# Shaping a nanobody against a phage tail assembly chaperone

The target is a phage tail assembly chaperone protein (E, or 41 or 14) from Bacillales, possibly a single domain of it.

Target sequence: MTFTPKKKEFKSTAGNEYTFQTVPNSKQAEIVDIGTGLQGKVLNSKMMPQILEHVVVVPNGLKMDDFETWEELEEVTTAAFTFLRTGQ

The binder is a 120-residue nanobody (VHH), starting from this sequence: QVQLVESGGGLVQAGGSLRLSCAASGFTGIPDLMAWYRQAPGKQRELVAAIFLSGKTEYADFVKGRFTISRGNAKNTVYLQMNSLSVEDTAVYYCATIKLDGSMTQKQYWGQGTQVTVSS

Predicted structure:
């Protein structure tokens, strides 16, 4: 069985362009586990790097500190996560 | 509407076993985390066991291998097998679930609790 990722192009409010991809279900579960806090909190310091590494494919290799503002980082990673979970 | 219903609590002799069940309804898909917590009178609620979306499990240190969390065939059902019970395990046990929505916001849901009483 061959997994073929779906892709989505995304343009942030600041005008920066990104391409997202889906991942196999097992990788999605790993990403979600890493970000799920036992106290019911999202662990952004753990989840955002996973999203940038595995879901945001253009530009490739982004790190949290490559973003000038928290607002841009949060906008991009939230949109990527929505695509990851819904394919939308 | 998400609802969690616990069952399986009761009175048991020390050294005995109980199996708690939690049925979650109203979810779209599988919860990202299902967990058991407990609260004894005068104490804070504390984690007992959790099972993650991947199937990974975590247990509180006091469990010491005595309890096992598992999902049922319906993925919205979770069990807690409790063996080698002692008086110190007496508490109300709560089922909880967590789901991350598409905006990475966690939604947390709790059941009403089921009483476990261990007699010496």
């Amino acid at each position: 069985m061959t997994f073929t990722p779906k892709k989505k192009e995304f343009k942030s409010t600041a005008g920066n362009e990104y391409t997202f991809q889906t991942v196999p279900n097992s990788k999605q579960a790993e990403i979600v586990d890493i970000g799920t806090g036992l106290q019911g909190k999202v662990l952004n310091s753990k989840m955002m790097p996973q999203i940038l590494e595995h879901v945001v494919v253009v530009p490739n290799g982004l790190k949290m500190d490559d973003f000038e503002t928290w607002e841009e980082l949060e906008e991009v990673t939230t949109a990527a996560f929505t695509f990851l979970r819904t394919g939308q | 509407q998400v609802q969690l219903v616990e069952s399986g609590g009761g009175l048991v002799q020390a050294g005995g076993s109980l199996r708690l069940s939690c049925a979650a309804s109203g979810f779209t898909g599988i919860p990202d985390l299902m967990a058991w917590y407990r609260q004894a009178p005068g104490k804070q609620r504390e984690l007992v066991a959790a099972i993650f979306l991947s199937g990974k499990t975590e247990y509180a240190d006091f469990v010491k291998g005595r309890f096992t969390i598992s999902r049922g065939n319906a993925k919205n059902t979770v069990y807690l097998q409790m063996n080698s019970l002692s008086v110190e395990d007496t508490a109300v046990y709560y089922c909880a679930t967590i789901k991350l929505d598409g905006s990475m916001t966690q939604k947390q849901y709790w059941g009403q609790g089921t009483q476990v009483t261990v007699s010496s």

Numbering runs sequentially along each chain, not by an antibody scheme. The target site includes a helical stretch carrying A29, V32 and D33, a loop around T36 and L38, and a helical surface bearing T78, F81 and R85. All three binder loops, CDR1, CDR2 and CDR3, contact it.

Every structure and binding effect described here is computed rather than measured. Each variant makes one change to the best design so far and is compared with it.

## 1. E58R

What is the binding verdict on E58R?

Prediction: Unfavorable, with weaker binding. Binder E58, in CDR2, only grazes target L38. With arginine there, the binder cannot be placed reliably on the target. The charge reversal may matter, but so faint a contact does not explain the loss. E58 stays.

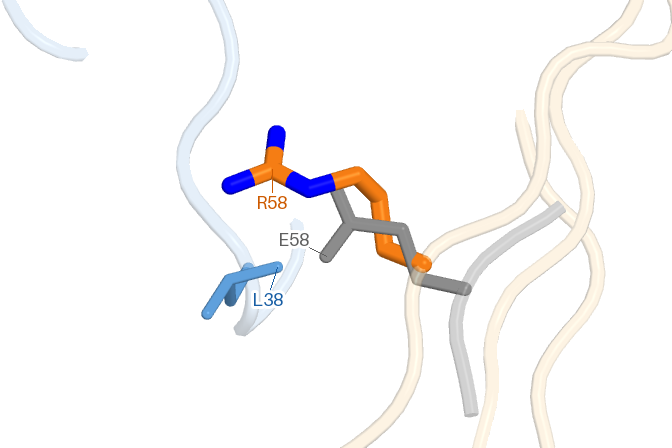
E58R beside target L38, with the old side chain gray, the new one orange and the target residue blue. These views use one predicted model apiece and draw its polar contacts as dashes; the description keeps to bonds found in a majority of the models.

## 2. D32P

With D32P, would the binder hold the target more firmly?

Prediction: No, less firmly. Binder D32, in CDR1, rests against target V32 and forms a salt bridge with target R85. The proline variant has no dependable bound structure. Proline cannot pair with arginine and also restricts the backbone, and either could contribute. D32 stays.

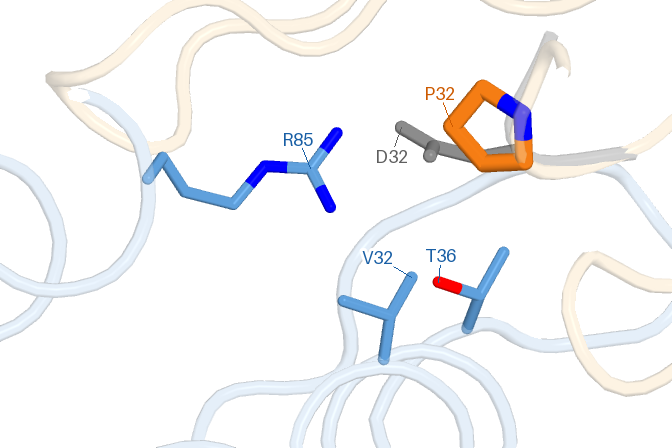
D32P with target V32, T36 and R85.

## 3. S54T

Would S54T disrupt binding to the target?

Prediction: No, binding looks undisturbed. Binder S54, in CDR2, hydrogen-bonds to target D33 through both backbone and side chain. Threonine keeps the side-chain bond, loses the backbone one and packs against target A29 and D33.

Elsewhere, binder K56, E58 and L100 gain contacts, while binder L33 and Y37 lose contacts with the target loop. These shifts seem to cancel, and S54 stays.

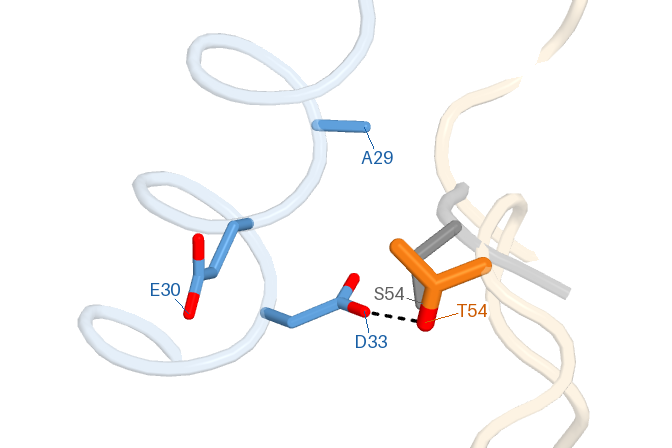
S54T with target A29, E30 and D33.

## 4. S103N

For binding, is S103N an improvement or a regression?

Prediction: Neither; it performs on par. Binder S103, in CDR3, brushes target T78 and T82, and asparagine brushes only T78. Both small polar residues appear to contribute little to the interface. The change is not kept.

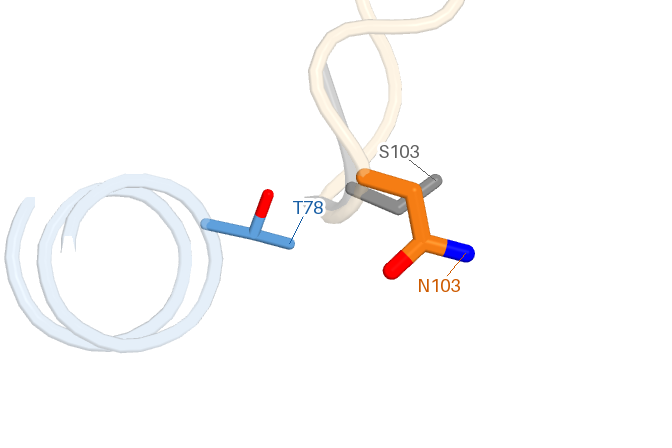
S103N beside target T78.

## 5. M104V

Is M104V likely to harm binding?

Prediction: Yes, it is likely harmful. Binder M104, in CDR3, lies against target T77, T78 and F81. With valine, no convincing bound arrangement emerges. Valine is hydrophobic too, but it is short and branched, and probably cannot follow this surface as flexible methionine does. M104 stays.

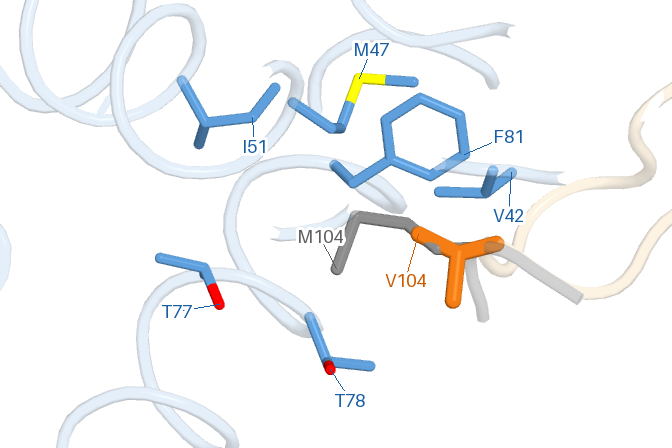
M104V with target V42, M47, I51, T77, T78 and F81.

## 6. P31V

Should P31V be considered a downgrade from the best design so far?

Prediction: No, an upgrade. Neither proline nor valine at this CDR1 position keeps a steady contact with the target. The differences appear in CDR3: binder I98 now meets target T36, and binder Q106 packs against target G37 and hydrogen-bonds to its backbone. Binder G102 loses its backbone-to-backbone bond with target T82.

The benefit therefore seems indirect, perhaps because removing proline lets the loops settle differently. P31V is carried forward.

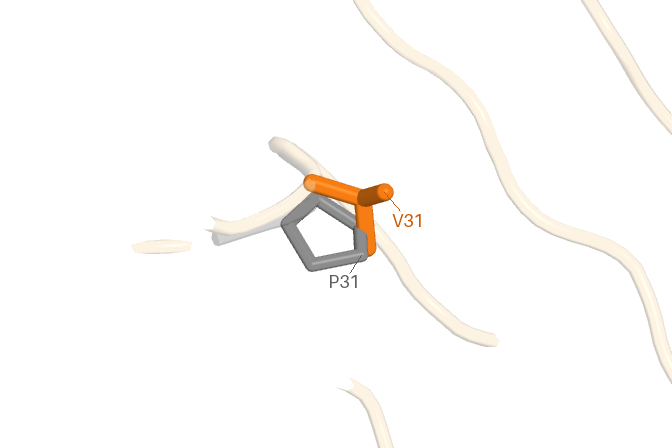
P31V, with no target residue near enough to be drawn.

## 7. G102L

What is the binding verdict on G102L?

Prediction: Favorable, with stronger binding. Binder G102, in CDR3, offers only a backbone hydrogen bond to target T82. Leucine keeps it and adds packing against target T82, R85 and T86. Binder S54 also gains contact with target A29, while binder M104 loses target I51.

The gain could come from the added surface or from a stiffer loop once glycine is replaced. G102L is carried forward with P31V.

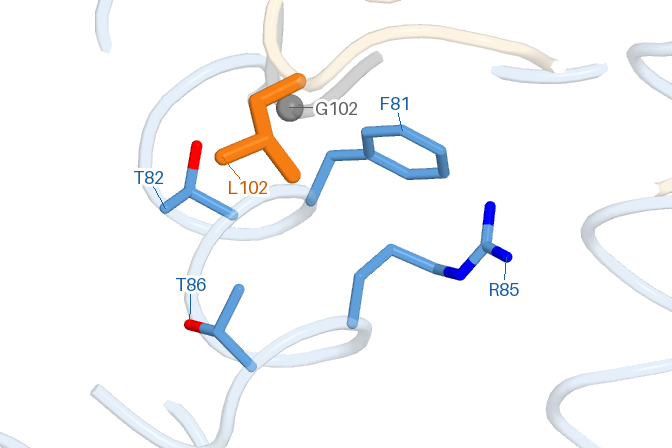
G102L with target F81, T82, R85 and T86.

## 8. F52W

Would F52W give the binder a firmer hold?

Prediction: No, a looser one. Binder F52, in CDR2, lies across target D33, T36 and L38. Tryptophan still touches D33 and L38, but trades the T36 packing for a hydrogen bond to that residue's backbone. Binder L47 gains contact with target L38, and binder L102 loses its bond to target T82.

The larger ring may shift the binder enough to outweigh the new bond. F52 stays.

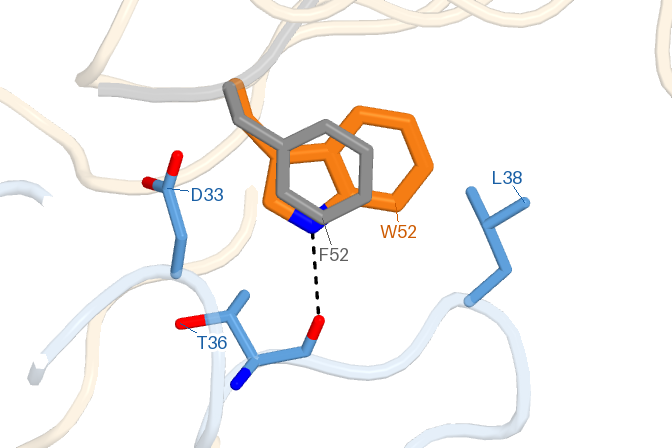
F52W with target D33, T36 and L38.

## 9. L100H

Would L100H disrupt binding?

Prediction: No, it greatly enhances binding. Binder L100, in CDR3, packs against target G35, T36, M47 and F81. Histidine keeps the T36 and F81 contacts and hydrogen-bonds to the backbone of G35. Its ring probably suits this spot because it can both lie against an aromatic neighbor and satisfy a polar backbone group.

Elsewhere, binder L47 and A50 meet target L38, and binder M104 regains target I51, although binder L102 stops packing against target T82 and R85. L100H joins the best design so far.

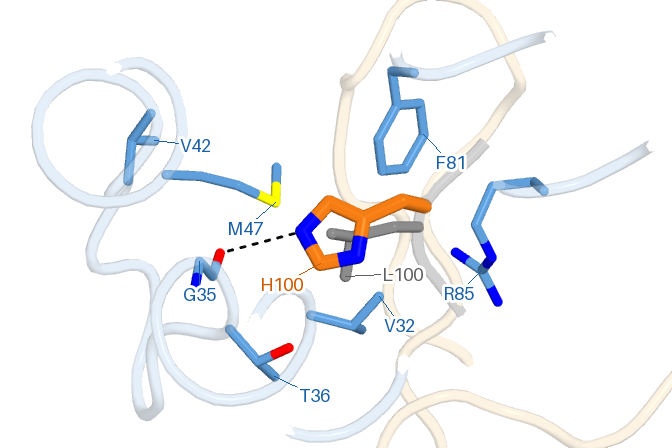
L100H among target residues including G35, T36, M47 and F81.

## 10. A50L

In binding terms, is A50L an improvement or a regression?

Prediction: A large regression. Both alanine and leucine at this CDR2 position touch target L38. Farther off, binder M104 exchanges target M47 and I51 for M48, binder Q106 loses its packing against target G37, and binder H100 gains target M47.

Alanine may already fill the space beside the target loop, so that extra bulk displaces the rest of the interface. A50 stays.

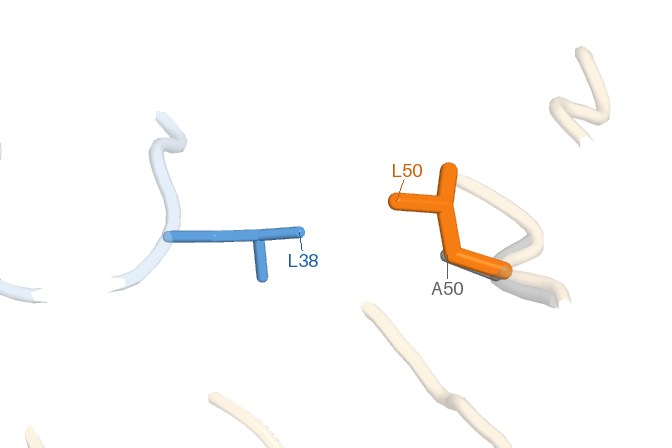
A50L beside target L38.

## 11. F52L

Is F52L likely to be harmful to binding?

Prediction: Yes, likely harmful. Binder F52 spans target D33, T36 and L38, whereas leucine reaches only D33. Binder M104 also loses target I51 and T78, though binder L102 gains packing against target T82. Leucine seems too short to link the target's helix and loop. The change is dropped.

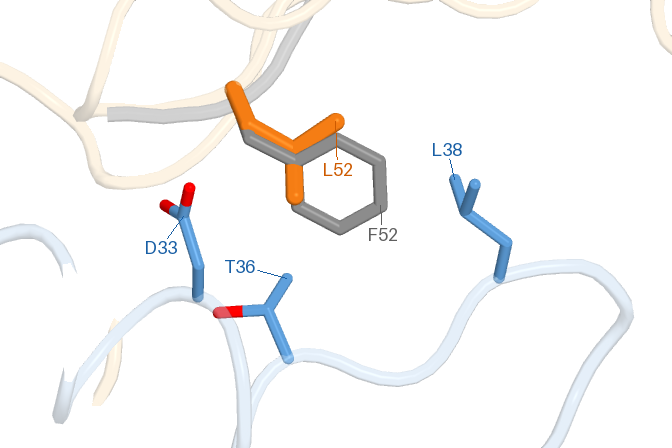
F52L with target D33, T36 and L38.

## 12. F52R

Does F52R count as a downgrade from the best design so far?

Prediction: No, essentially a lateral move. Arginine gives up phenylalanine's packing against target T36 and L38, but still lies against target D33 and hydrogen-bonds to the backbones of D33 and T36.

Polar bonds from a long, slender side chain can apparently stand in for ring packing here. With no clear gain, F52 stays.

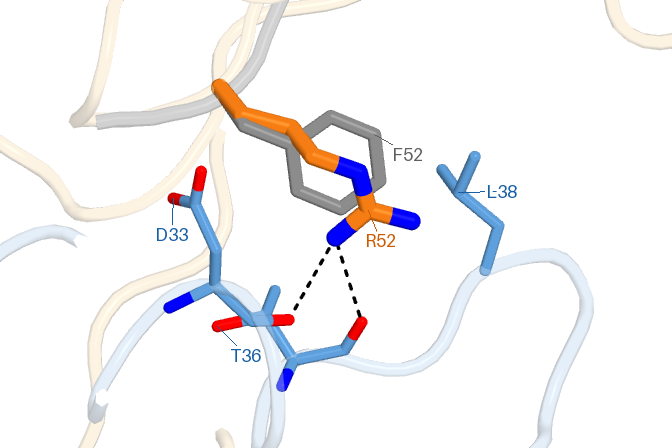
F52R with target D33, T36 and L38.

## 13. M104L

What is the verdict on binding for M104L?

Prediction: Unfavorable; binding weakens. Binder M104 now packs against target M47, I51, T77, T78 and F81, and its backbone bonds to target N44. Leucine adds target M48 but loses T78 and the N44 bond. Binder H100 and L102 gain packing, while binder Q106 loses its bond to the backbone of target K41.

As with valine, a branched side chain seems to fit less well than unbranched methionine. M104 stays.

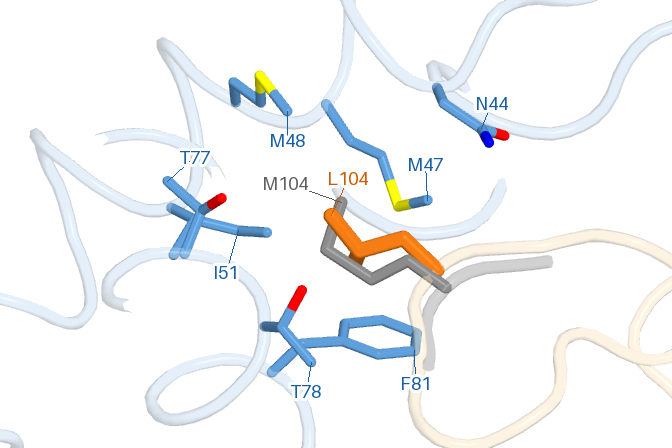
M104L with target N44, M47, M48, I51, T77, T78 and F81.

## 14. L102D

With L102D, would the binder hold on more firmly?

Prediction: No, about as firmly as before. Aspartate loses leucine's contact with target T86 but preserves the backbone hydrogen bond to target T82. In the current design, hydrophobic packing here appears dispensable, which suggests that the earlier gain owed something to replacing glycine. L102 stays.

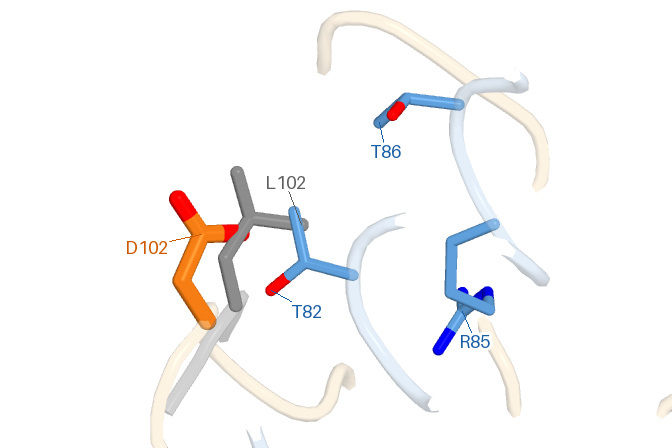
L102D with target T82, R85 and T86.

## 15. D32T

Would D32T disrupt binding to the target?

Prediction: Yes, severely. Binder D32 still touches target V32 and pairs with target R85, whereas the threonine variant yields no trustworthy placement. Threonine lacks proline's backbone constraint, yet both fare poorly, so the missing negative charge is the likeliest shared cause. D32 stays.

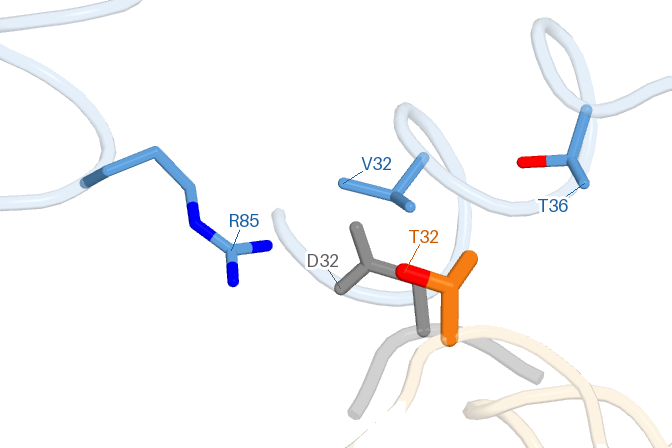
D32T with target V32, T36 and R85.

## 16. L53D

Is L53D an improvement or a regression in binding?

Prediction: A large regression. Binder L53, in CDR2, covers target A29 and V32 while its backbone bonds to target D33. With aspartate, the bound arrangement becomes uncertain. A short, charged side chain is probably a poor cover for this nonpolar patch, and target D33 may repel it. L53 stays.

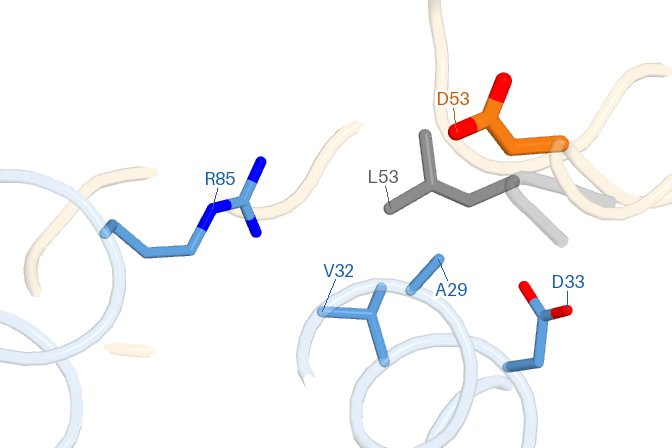
L53D with target A29, V32, D33 and R85.

## 17. L53R

Is L53R likely to hurt binding?

Prediction: Yes, and badly. Arginine keeps the contact with target A29 and the backbone bond to target D33, but loses target V32 and brings a positive charge close to target R85. Binder L47 and M104 also lose contacts, while binder H100 gains target M47. Lost packing and repulsion plausibly both contribute. The change is dropped.

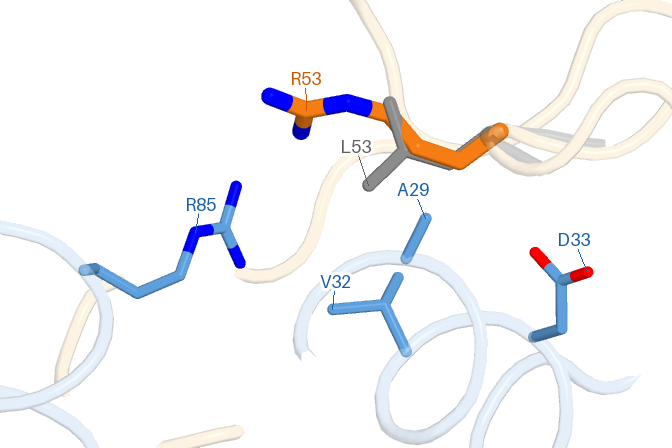
L53R with target A29, V32, D33 and R85.

## 18. L53S

Should L53S be regarded as a downgrade from the best design so far?

Prediction: Yes, a large one. Serine also retains target A29 and the backbone bond to target D33, but no longer reaches target V32. Binder M104 loses target T78, while binder H100 and L102 gain packing.

Serine is uncharged, so repulsion cannot explain all three results at this position. The common factor appears to be the loss of leucine's hydrophobic fit against target V32. L53 stays.

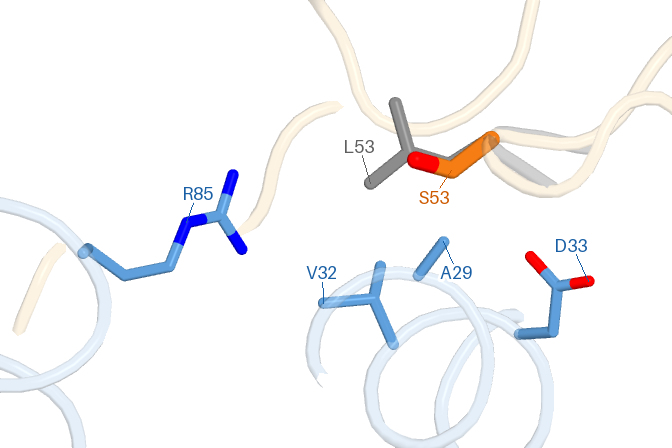
L53S with target A29, V32, D33 and R85.

## 19. I98Y

What is the binding verdict on I98Y?

Prediction: Unfavorable, with weaker binding. Binder I98, in CDR3, touches target T36. Tyrosine extends over target G37 and L38 as well and bonds to the L38 backbone, and binder L102 and Q106 gain packing. However, binder A50 loses target L38, and binder Q106 loses its bond to the backbone of target K41.

The larger side chain may win its contacts at the expense of more useful ones. I98 stays.

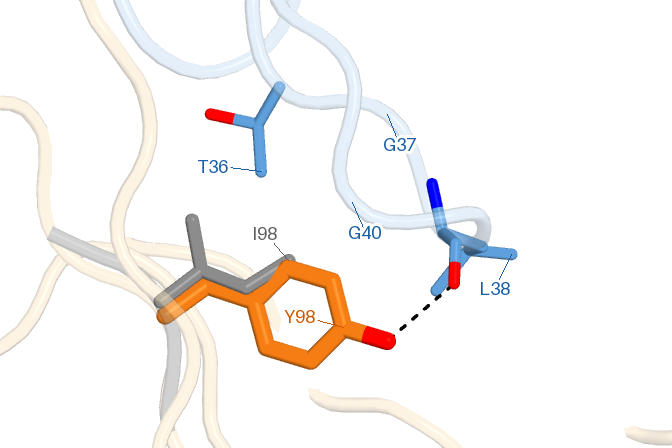
I98Y with target T36, G37, L38 and G40.

## The best design

The best design overall carries P31V, G102L and L100H. It is predicted to bind far better than the starting design, and its interface is modelled with confidence.

Final sequence: QVQLVESGGGLVQAGGSLRLSCAASGFTGIVDLMAWYRQAPGKQRELVAAIFLSGKTEYADFVKGRFTISRGNAKNTVYLQMNSLSVEDTAVYYCATIKHDLSMTQKQYWGQGTQVTVSS

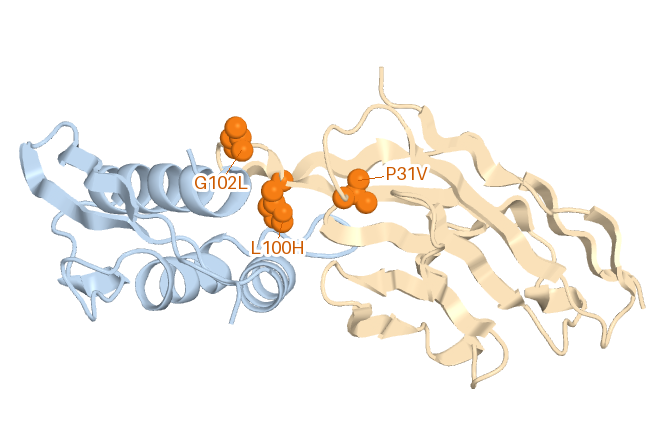
The final complex, with the target pale blue, the binder pale orange and the side chains changed by P31V, G102L and L100H as orange spheres.

## What this target wants from a binder

In CDR1 and CDR2, the predictions favor an acidic D32 facing target R85, a hydrophobic L53 over target A29 and V32, and a small hydroxyl side chain at binder position 54 for target D33. Beside the target loop, they favor a small residue at binder position 50. Position 52 needs to reach both target D33 and T36, which phenylalanine and arginine do about equally well.

In CDR3, they favor H100, which bonds to the backbone of target G35 while packing against target F81, and a flexible M104 across target M47, I51, T77, T78 and F81. Binder position 102 accepts leucine or aspartate, with its backbone bonded to target T82. Valine is preferred to proline at binder position 31, apparently for indirect reasons.

On the binder, the predictions argue against removing the charge at 32, placing polar or charged residues at 53, using valine or leucine at 104, shortening 52 to leucine, or putting arginine at 58. They also disfavor added bulk beside the target loop, as in A50L, F52W and I98Y, even when it brings a new hydrogen bond.